A nanobody against a helical patch of phosphoribosyl-AMP cyclohydrolase

A short helix running into a loop gives a binder little to grip. At this site on phosphoribosyl-AMP cyclohydrolase, the helix offers a leucine, small alanines and serines, and a glutamate, and the loop adds a lysine. The chemical problem is to cover a surface of mostly small side chains while accommodating its charges.

Target sequence: MGEISLAAIAEYWSSLKPNENGLVPVITTDHSTKQVLMMAWMNEESFTKTLQTKNVTYYSRSRNKLWVKGEESGNTQRLKELRIDCDADTILIAVEQKGEACHTGNKTCFDGVLVWSEK

Starting nanobody: EVQLVESGGGLVQAGESLRLSCAASGSTSSIRLFGWYRQPPGKQREGVAAITSSGNIYYAESVKGRFAISKANAKNTVYLQMNSLRPEDTAVYYCKVVEPMRQYWGQGTQVTVSS

Structure prediction before any mutation:
Amino acid sequence: MGEISLAAIAEYWSSLKPNENGLVPVITTDHSTKQVLMMAWMNEESFTKTLQTKNVTYYSRSRNKLWVKGEESGNTQRLKELRIDCDADTILIAVEQKGEACHTGNKTCFDGVLVWSEK
Amino acid sequence: EVQLVESGGGLVQAGESLRLSCAASGSTSSIRLFGWYRQPPGKQREGVAAITSSGNIYYAESVKGRFAISKANAKNTVYLQMNSLRPEDTAVYYCKVVEPMRQYWGQGTQVTVSS
């Protein structure tokens, strides 16, 4: 697939069901390993920027602004695929992750606490 | 459910103008985007213009400066003003409406631009 138009992006966003704050949750996976790296949120602006630039951009709820993933740390995420779930309320992306995805230094944000597993 | 009624197509000479209309009826409160598409003879359907419920407007590069999309909110009607028409604008023009999880298409209206 080549370059996606702003009109097409607007159509895809218009088909989503953001929450009352205009946000859609995003599950981020490693494109090669399929490992889940993190979860974050996008608004329309960050969704549009991600699809236009392929530099994954989230919306920071705590800072109330866009954040380009890895802009300061260098641990960037290059968009390889974006999918919308069947209920149109969640986004799944596959990325090429540079370095660690989590600010804790772990590869994923889910590496720290294991509550239970079956053996 | 949304029903769409298109009007305003026809035969015109190059350089002339037409105004297309698309009236939406039924359950229209969830509409997030109105769009115009066209299918030229023997070609795939392509996007022409779109306007979102928040008022953002988008155009295909081939029509920028010549076409204008607008919306009359009280009537749930979207318009496409087509100026400086060219023979390559000849197509069936379709109205599209997008809401969460759903989209609706009109039946299309023929626009023919003769040289």

Residues are numbered sequentially along each chain, without an antibody numbering scheme. All structures and binding effects here are computed, not measured.

At the start, the binder's CDR1 places L33 against target A10, E11 and S14, and R32 against S14. Y58 in CDR2 covers target L6, A7 and A10. Target E11 takes a hydrogen bond from framework Y37 and a salt bridge from binder K96. In CDR3, V98 meets target S14 and S15, P100 meets K17, and M101 touches K17 and D87 while forming a backbone-to-backbone hydrogen bond with S15. Each design is compared with the parent sequence, meaning the best one so far.

The first design, R32K/L33Q in CDR1, scores far below the parent sequence. It yields no reliable pose, so its contacts cannot be read. Glutamine puts a polar amide where leucine covered target A10, and lysine replaces the broad guanidinium group beside S14. Either could be costly, and the pair does not separate them.

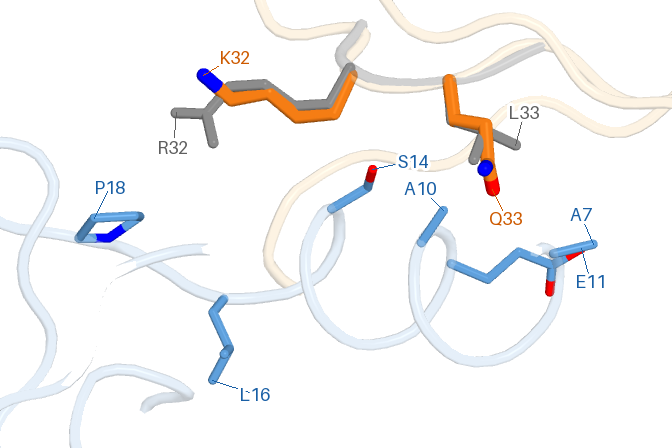
R32K/L33Q laid onto the parent pose near target A10, E11 and S14, with old side chains gray, new ones orange and target residues blue. Only one of the repeated predictions is pictured each time, with dashes for its possible hydrogen bonds; the description keeps to bonds found in a majority of the models.

With R32E/Y58I, predicted affinity falls steeply, and again the binder cannot be placed with confidence. One edit reverses a charge beside target S14, on a helix that already carries the acidic E11. The other removes the ring spanning L6, A7 and A10. Both are plausible causes.

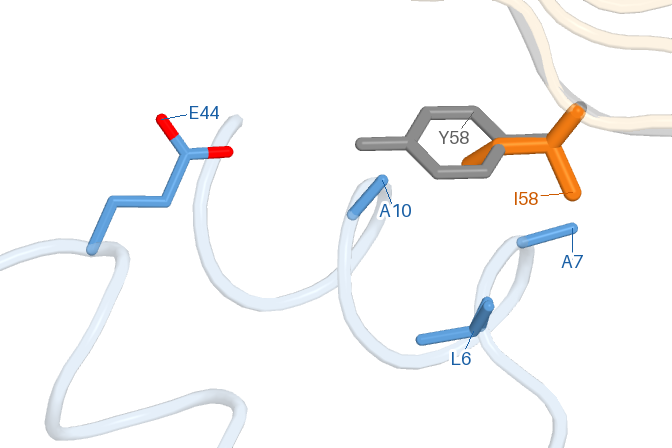
Y58I laid onto the parent pose, with target L6, A7, A10 and E44.

L33F is predicted to bind more tightly. The phenylalanine touches the same target residues as the leucine, A10, E11 and S14, and binder V98 now reaches E11 too. Small side chains leave a helix surface open, and a flat ring probably covers it more fully than leucine can. F33 enters the parent sequence.

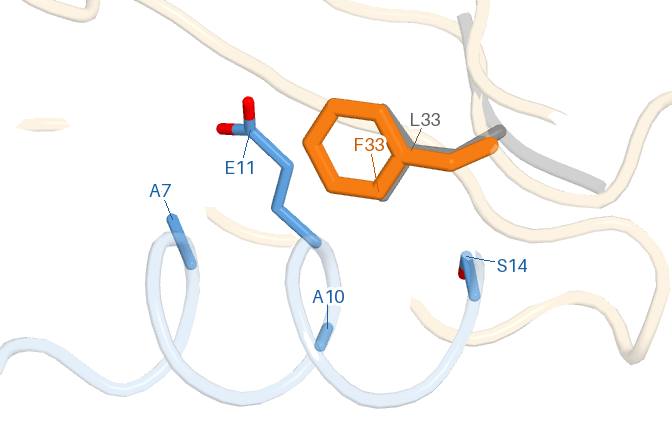
L33F beside target A7, A10, E11 and S14.

For P100T in CDR3, the modelled interface deteriorates sharply. The proline lay against target L16 and K17, whereas the threonine variant has no dependable pose. Proline restricts the backbone as well as offering a nonpolar ring, so it may hold CDR3 in shape where the target's helix ends.

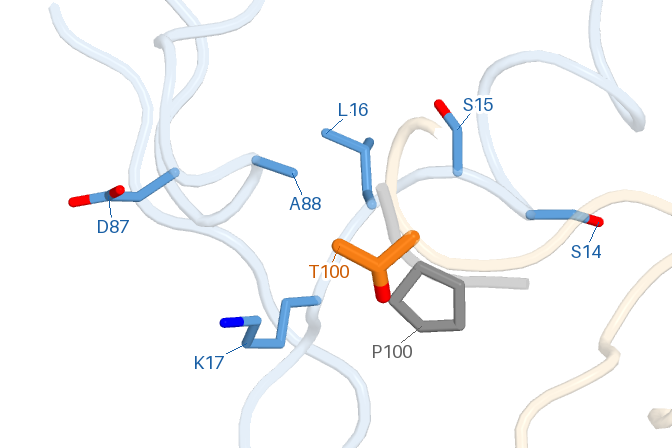
P100T with target S14, S15, L16, K17, D87 and A88.

F33K scores far below the parent sequence. The ring's contacts with target A10, E11 and S14 give way to an uncertain placement of the whole binder. A lysine near E11 might look attractive, but that glutamate already pairs with binder K96. A flexible, charged chain is probably a poor cover for the methyl group of A10.

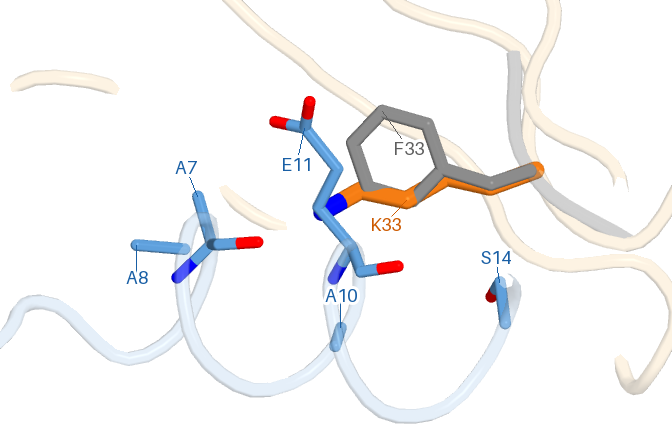
F33K laid onto the parent pose near target A7, A10, E11 and S14.

Predicted binding is improved by E99M in CDR3. Both side chains only graze target S14 and S15, so the contacts do not explain the gain. Removing a negative charge near an acidic helix may help, or methionine may suit the conformation of the binder's loop. M99 is carried forward alongside F33.

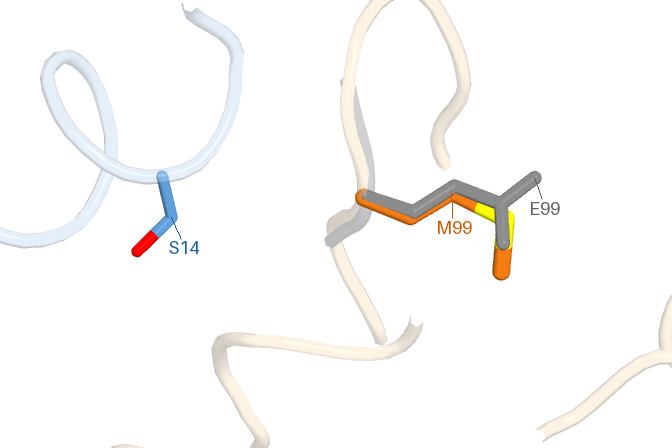
E99M beside target S14.

Y58L in CDR2 is predicted to bind more weakly. Tyrosine spanned target L6, A7 and A10, while leucine keeps only L6. Elsewhere, binder T52 meets A10, F33 touches S14 and S53 forms a hydrogen bond to target E44, but V98 loses E11. The new contacts apparently do not make up for the ring's coverage of the alanines, and Y58 stays.

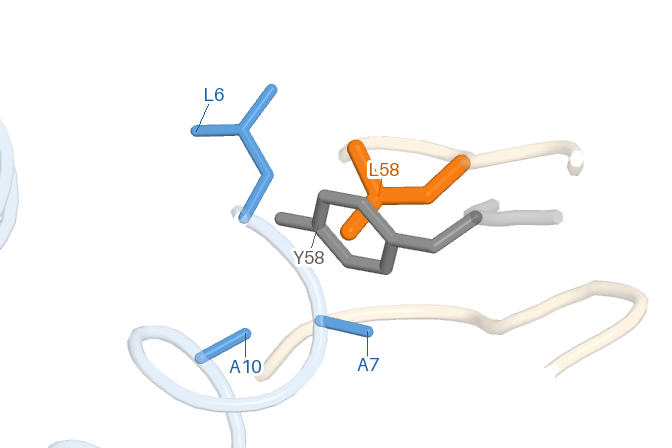
Y58L against target L6, A7 and A10.

With I57T, predicted binding is essentially unchanged. Neither side chain makes a lasting contact with the target, although this CDR2 position is next to Y58. That probably explains why it tolerates a polar replacement. The parent sequence keeps I57.

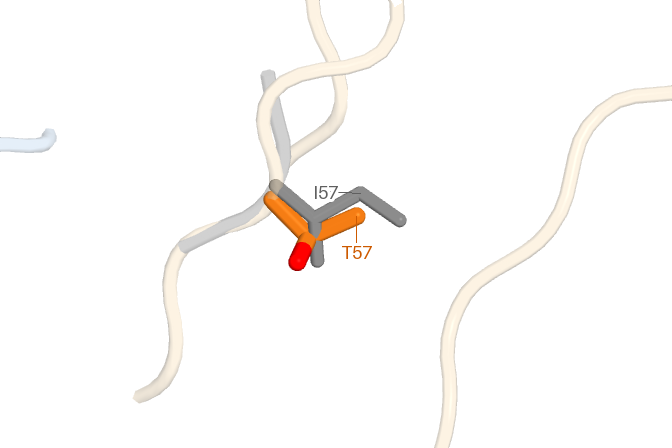
I57T, with no target residue close enough to be drawn.

R32H lowers predicted affinity. In the current parent sequence, the arginine lies against target S14 and donates a hydrogen bond to the backbone of L16. Histidine keeps the S14 contact but loses that bond, while binder P100 gains a contact with L16. Arginine's length and hydrogen-bond donors seem well suited to the backbone carbonyls exposed at the end of a helix, so R32 is retained.

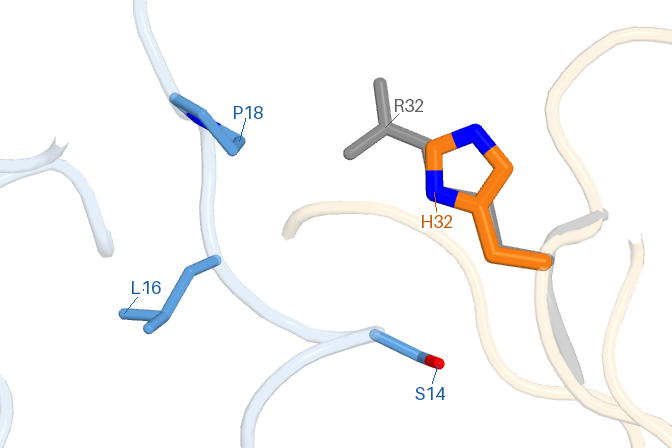
R32H near target S14, L16 and P18.

M99V scores below the parent sequence. Valine skims target S14 and S15 just as methionine does, leaving no explanation in the contacts. Since both are uncharged, charge alone cannot account for the preferences here. Valine's branching close to the backbone may suit this part of CDR3 less well.

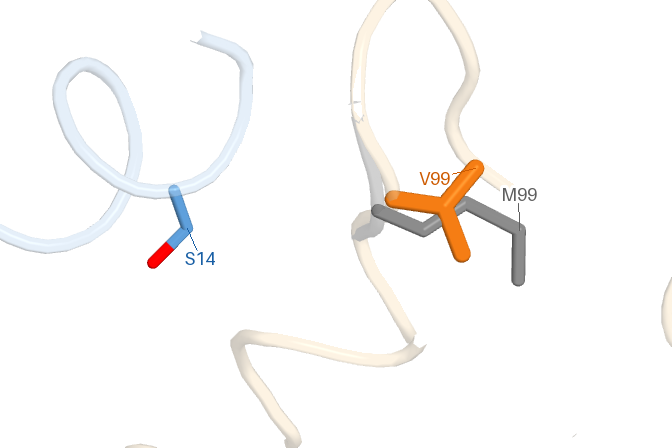
M99V beside target S14.

Predicted binding is greatly reduced by F33M. Methionine keeps the ring's contacts with target A10 and E11 and also touches S14, and binder P100 picks up L16. Touching more residues therefore need not mean a better fit. The likely difference is shape, since a rigid aromatic face can cover the helix in a way that a thin, flexible chain cannot. F33 remains.

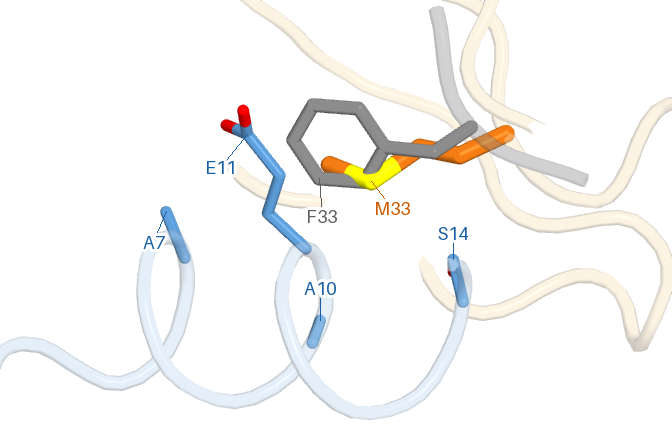
F33M against target A7, A10, E11 and S14.

Y58R is predicted to bind much more weakly, and no trustworthy pose emerges. The tyrosine rested on target L6, A7 and A10, whose side chains are all nonpolar. Arginine brings a charge that none of them can balance, which probably makes it expensive to bury there.

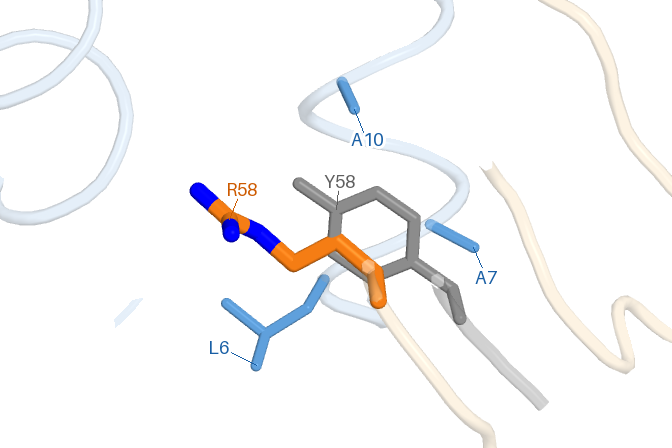
Y58R with target L6, A7 and A10.

With N56T/M101G, the modelled interface improves. Position 56 in CDR2 has no persistent target contact before or after. In CDR3, glycine gives up methionine's contacts with target K17 and D87 but preserves the backbone hydrogen bond to S15. The methionine side chain thus appears dispensable, and glycine may let the loop settle more easily, although neither edit can be credited alone. Both join F33 and M99 in the parent sequence.

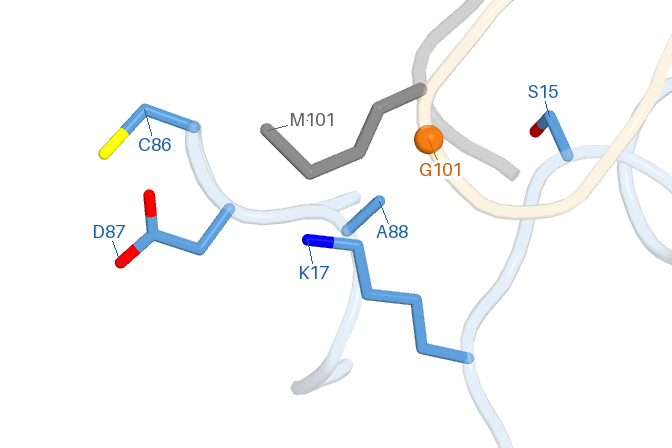
M101G near target S15, K17, D87 and A88.

Y58R, applied to this updated parent sequence, scores far below it. This time there is a pose to read: arginine touches target L6 and A7 but loses A10. Leucine at this position also lost A10, which supports the inference that the tyrosine ring matters because it spans the whole nonpolar patch.

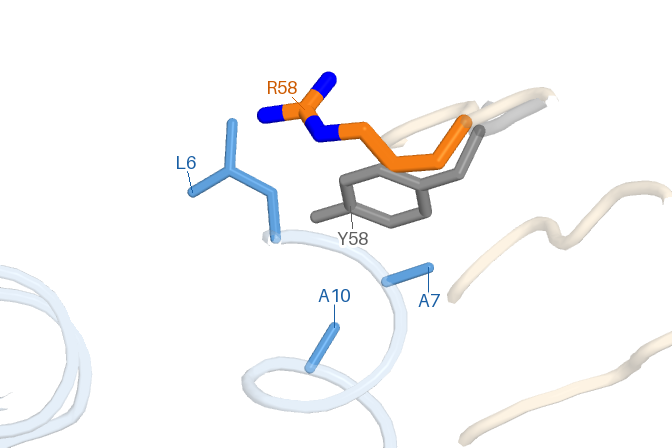
Y58R in the updated sequence, beside target L6, A7 and A10.

Predicted affinity drops a long way with P100F. Phenylalanine touches target K17 as proline did, and binder R32 even gains hydrogen bonds to the backbone of S14 and L16. These contacts do not account for the loss. Taken with the threonine result, it suggests that proline's compact shape and constrained backbone matter more than nonpolar bulk.

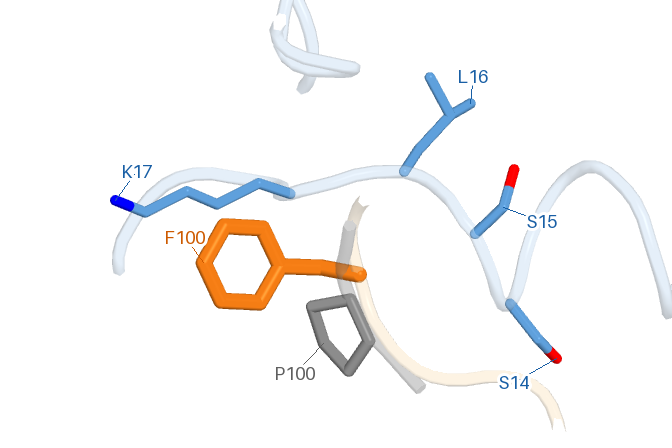
P100F with target S14, S15, L16 and K17.

For F33L/P100G, predicted binding is severely reduced. Leucine touches target A10, E11 and S14, while glycine only brushes the stretch from S14 to K17 and loses proline's firm contact with K17. Binder R32 gains hydrogen bonds to the backbone of W13, S14 and L16 without rescuing the design. Undoing L33F and loosening CDR3 could both contribute, in unknown proportions, and neither edit is kept.

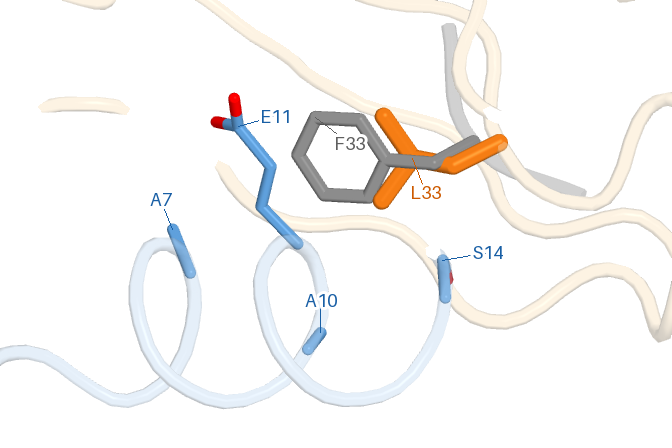
F33L against target A7, A10, E11 and S14.

The best design overall carries L33F/N56T/E99M/M101G. It scores far above the starting nanobody, and its interface is modelled with confidence.

Final sequence: EVQLVESGGGLVQAGESLRLSCAASGSTSSIRFFGWYRQPPGKQREGVAAITSSGTIYYAESVKGRFAISKANAKNTVYLQMNSLRPEDTAVYYCKVVMPGRQYWGQGTQVTVSS

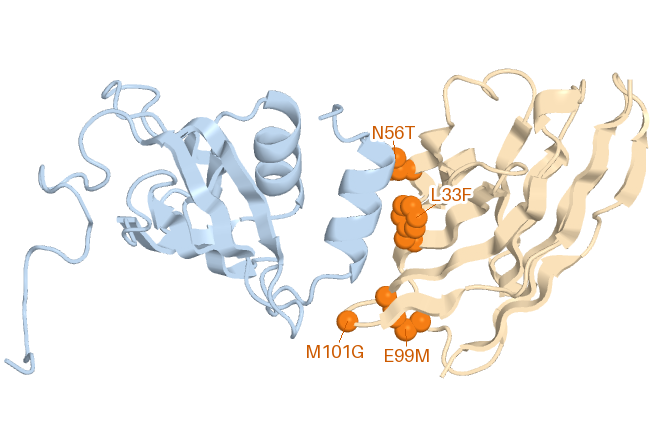
The final complex, with the target pale blue, the binder pale orange and the side chains that differ from the start as orange spheres.

For this target, the predictions favor aromatic cover for the helix: binder F33 over target A10 and E11, and binder Y58 across L6, A7 and A10. The aliphatic and positively charged replacements tried at these positions all score lower. At the end of the helix, the predictions favor arginine at binder position 32 beside target S14, and proline at position 100 against K17.

The rest of the modelled interface pairs target E11 with binder Y37 and K96, and lays V98 over E11, S14 and S15. These binder residues are never edited, so their importance is inferred from contacts alone. Position 101 bonds to target S15 through its backbone, and glycine serves there, at least alongside T56. Methionine is preferred to glutamate or valine at position 99 despite little contact, and position 57 accepts either isoleucine or threonine.

The predictions argue against putting charge on the nonpolar face of the helix, exchanging either aromatic ring for an aliphatic chain, or replacing the CDR3 proline. Extra contacts and hydrogen bonds elsewhere do not compensate for those changes in any design tried.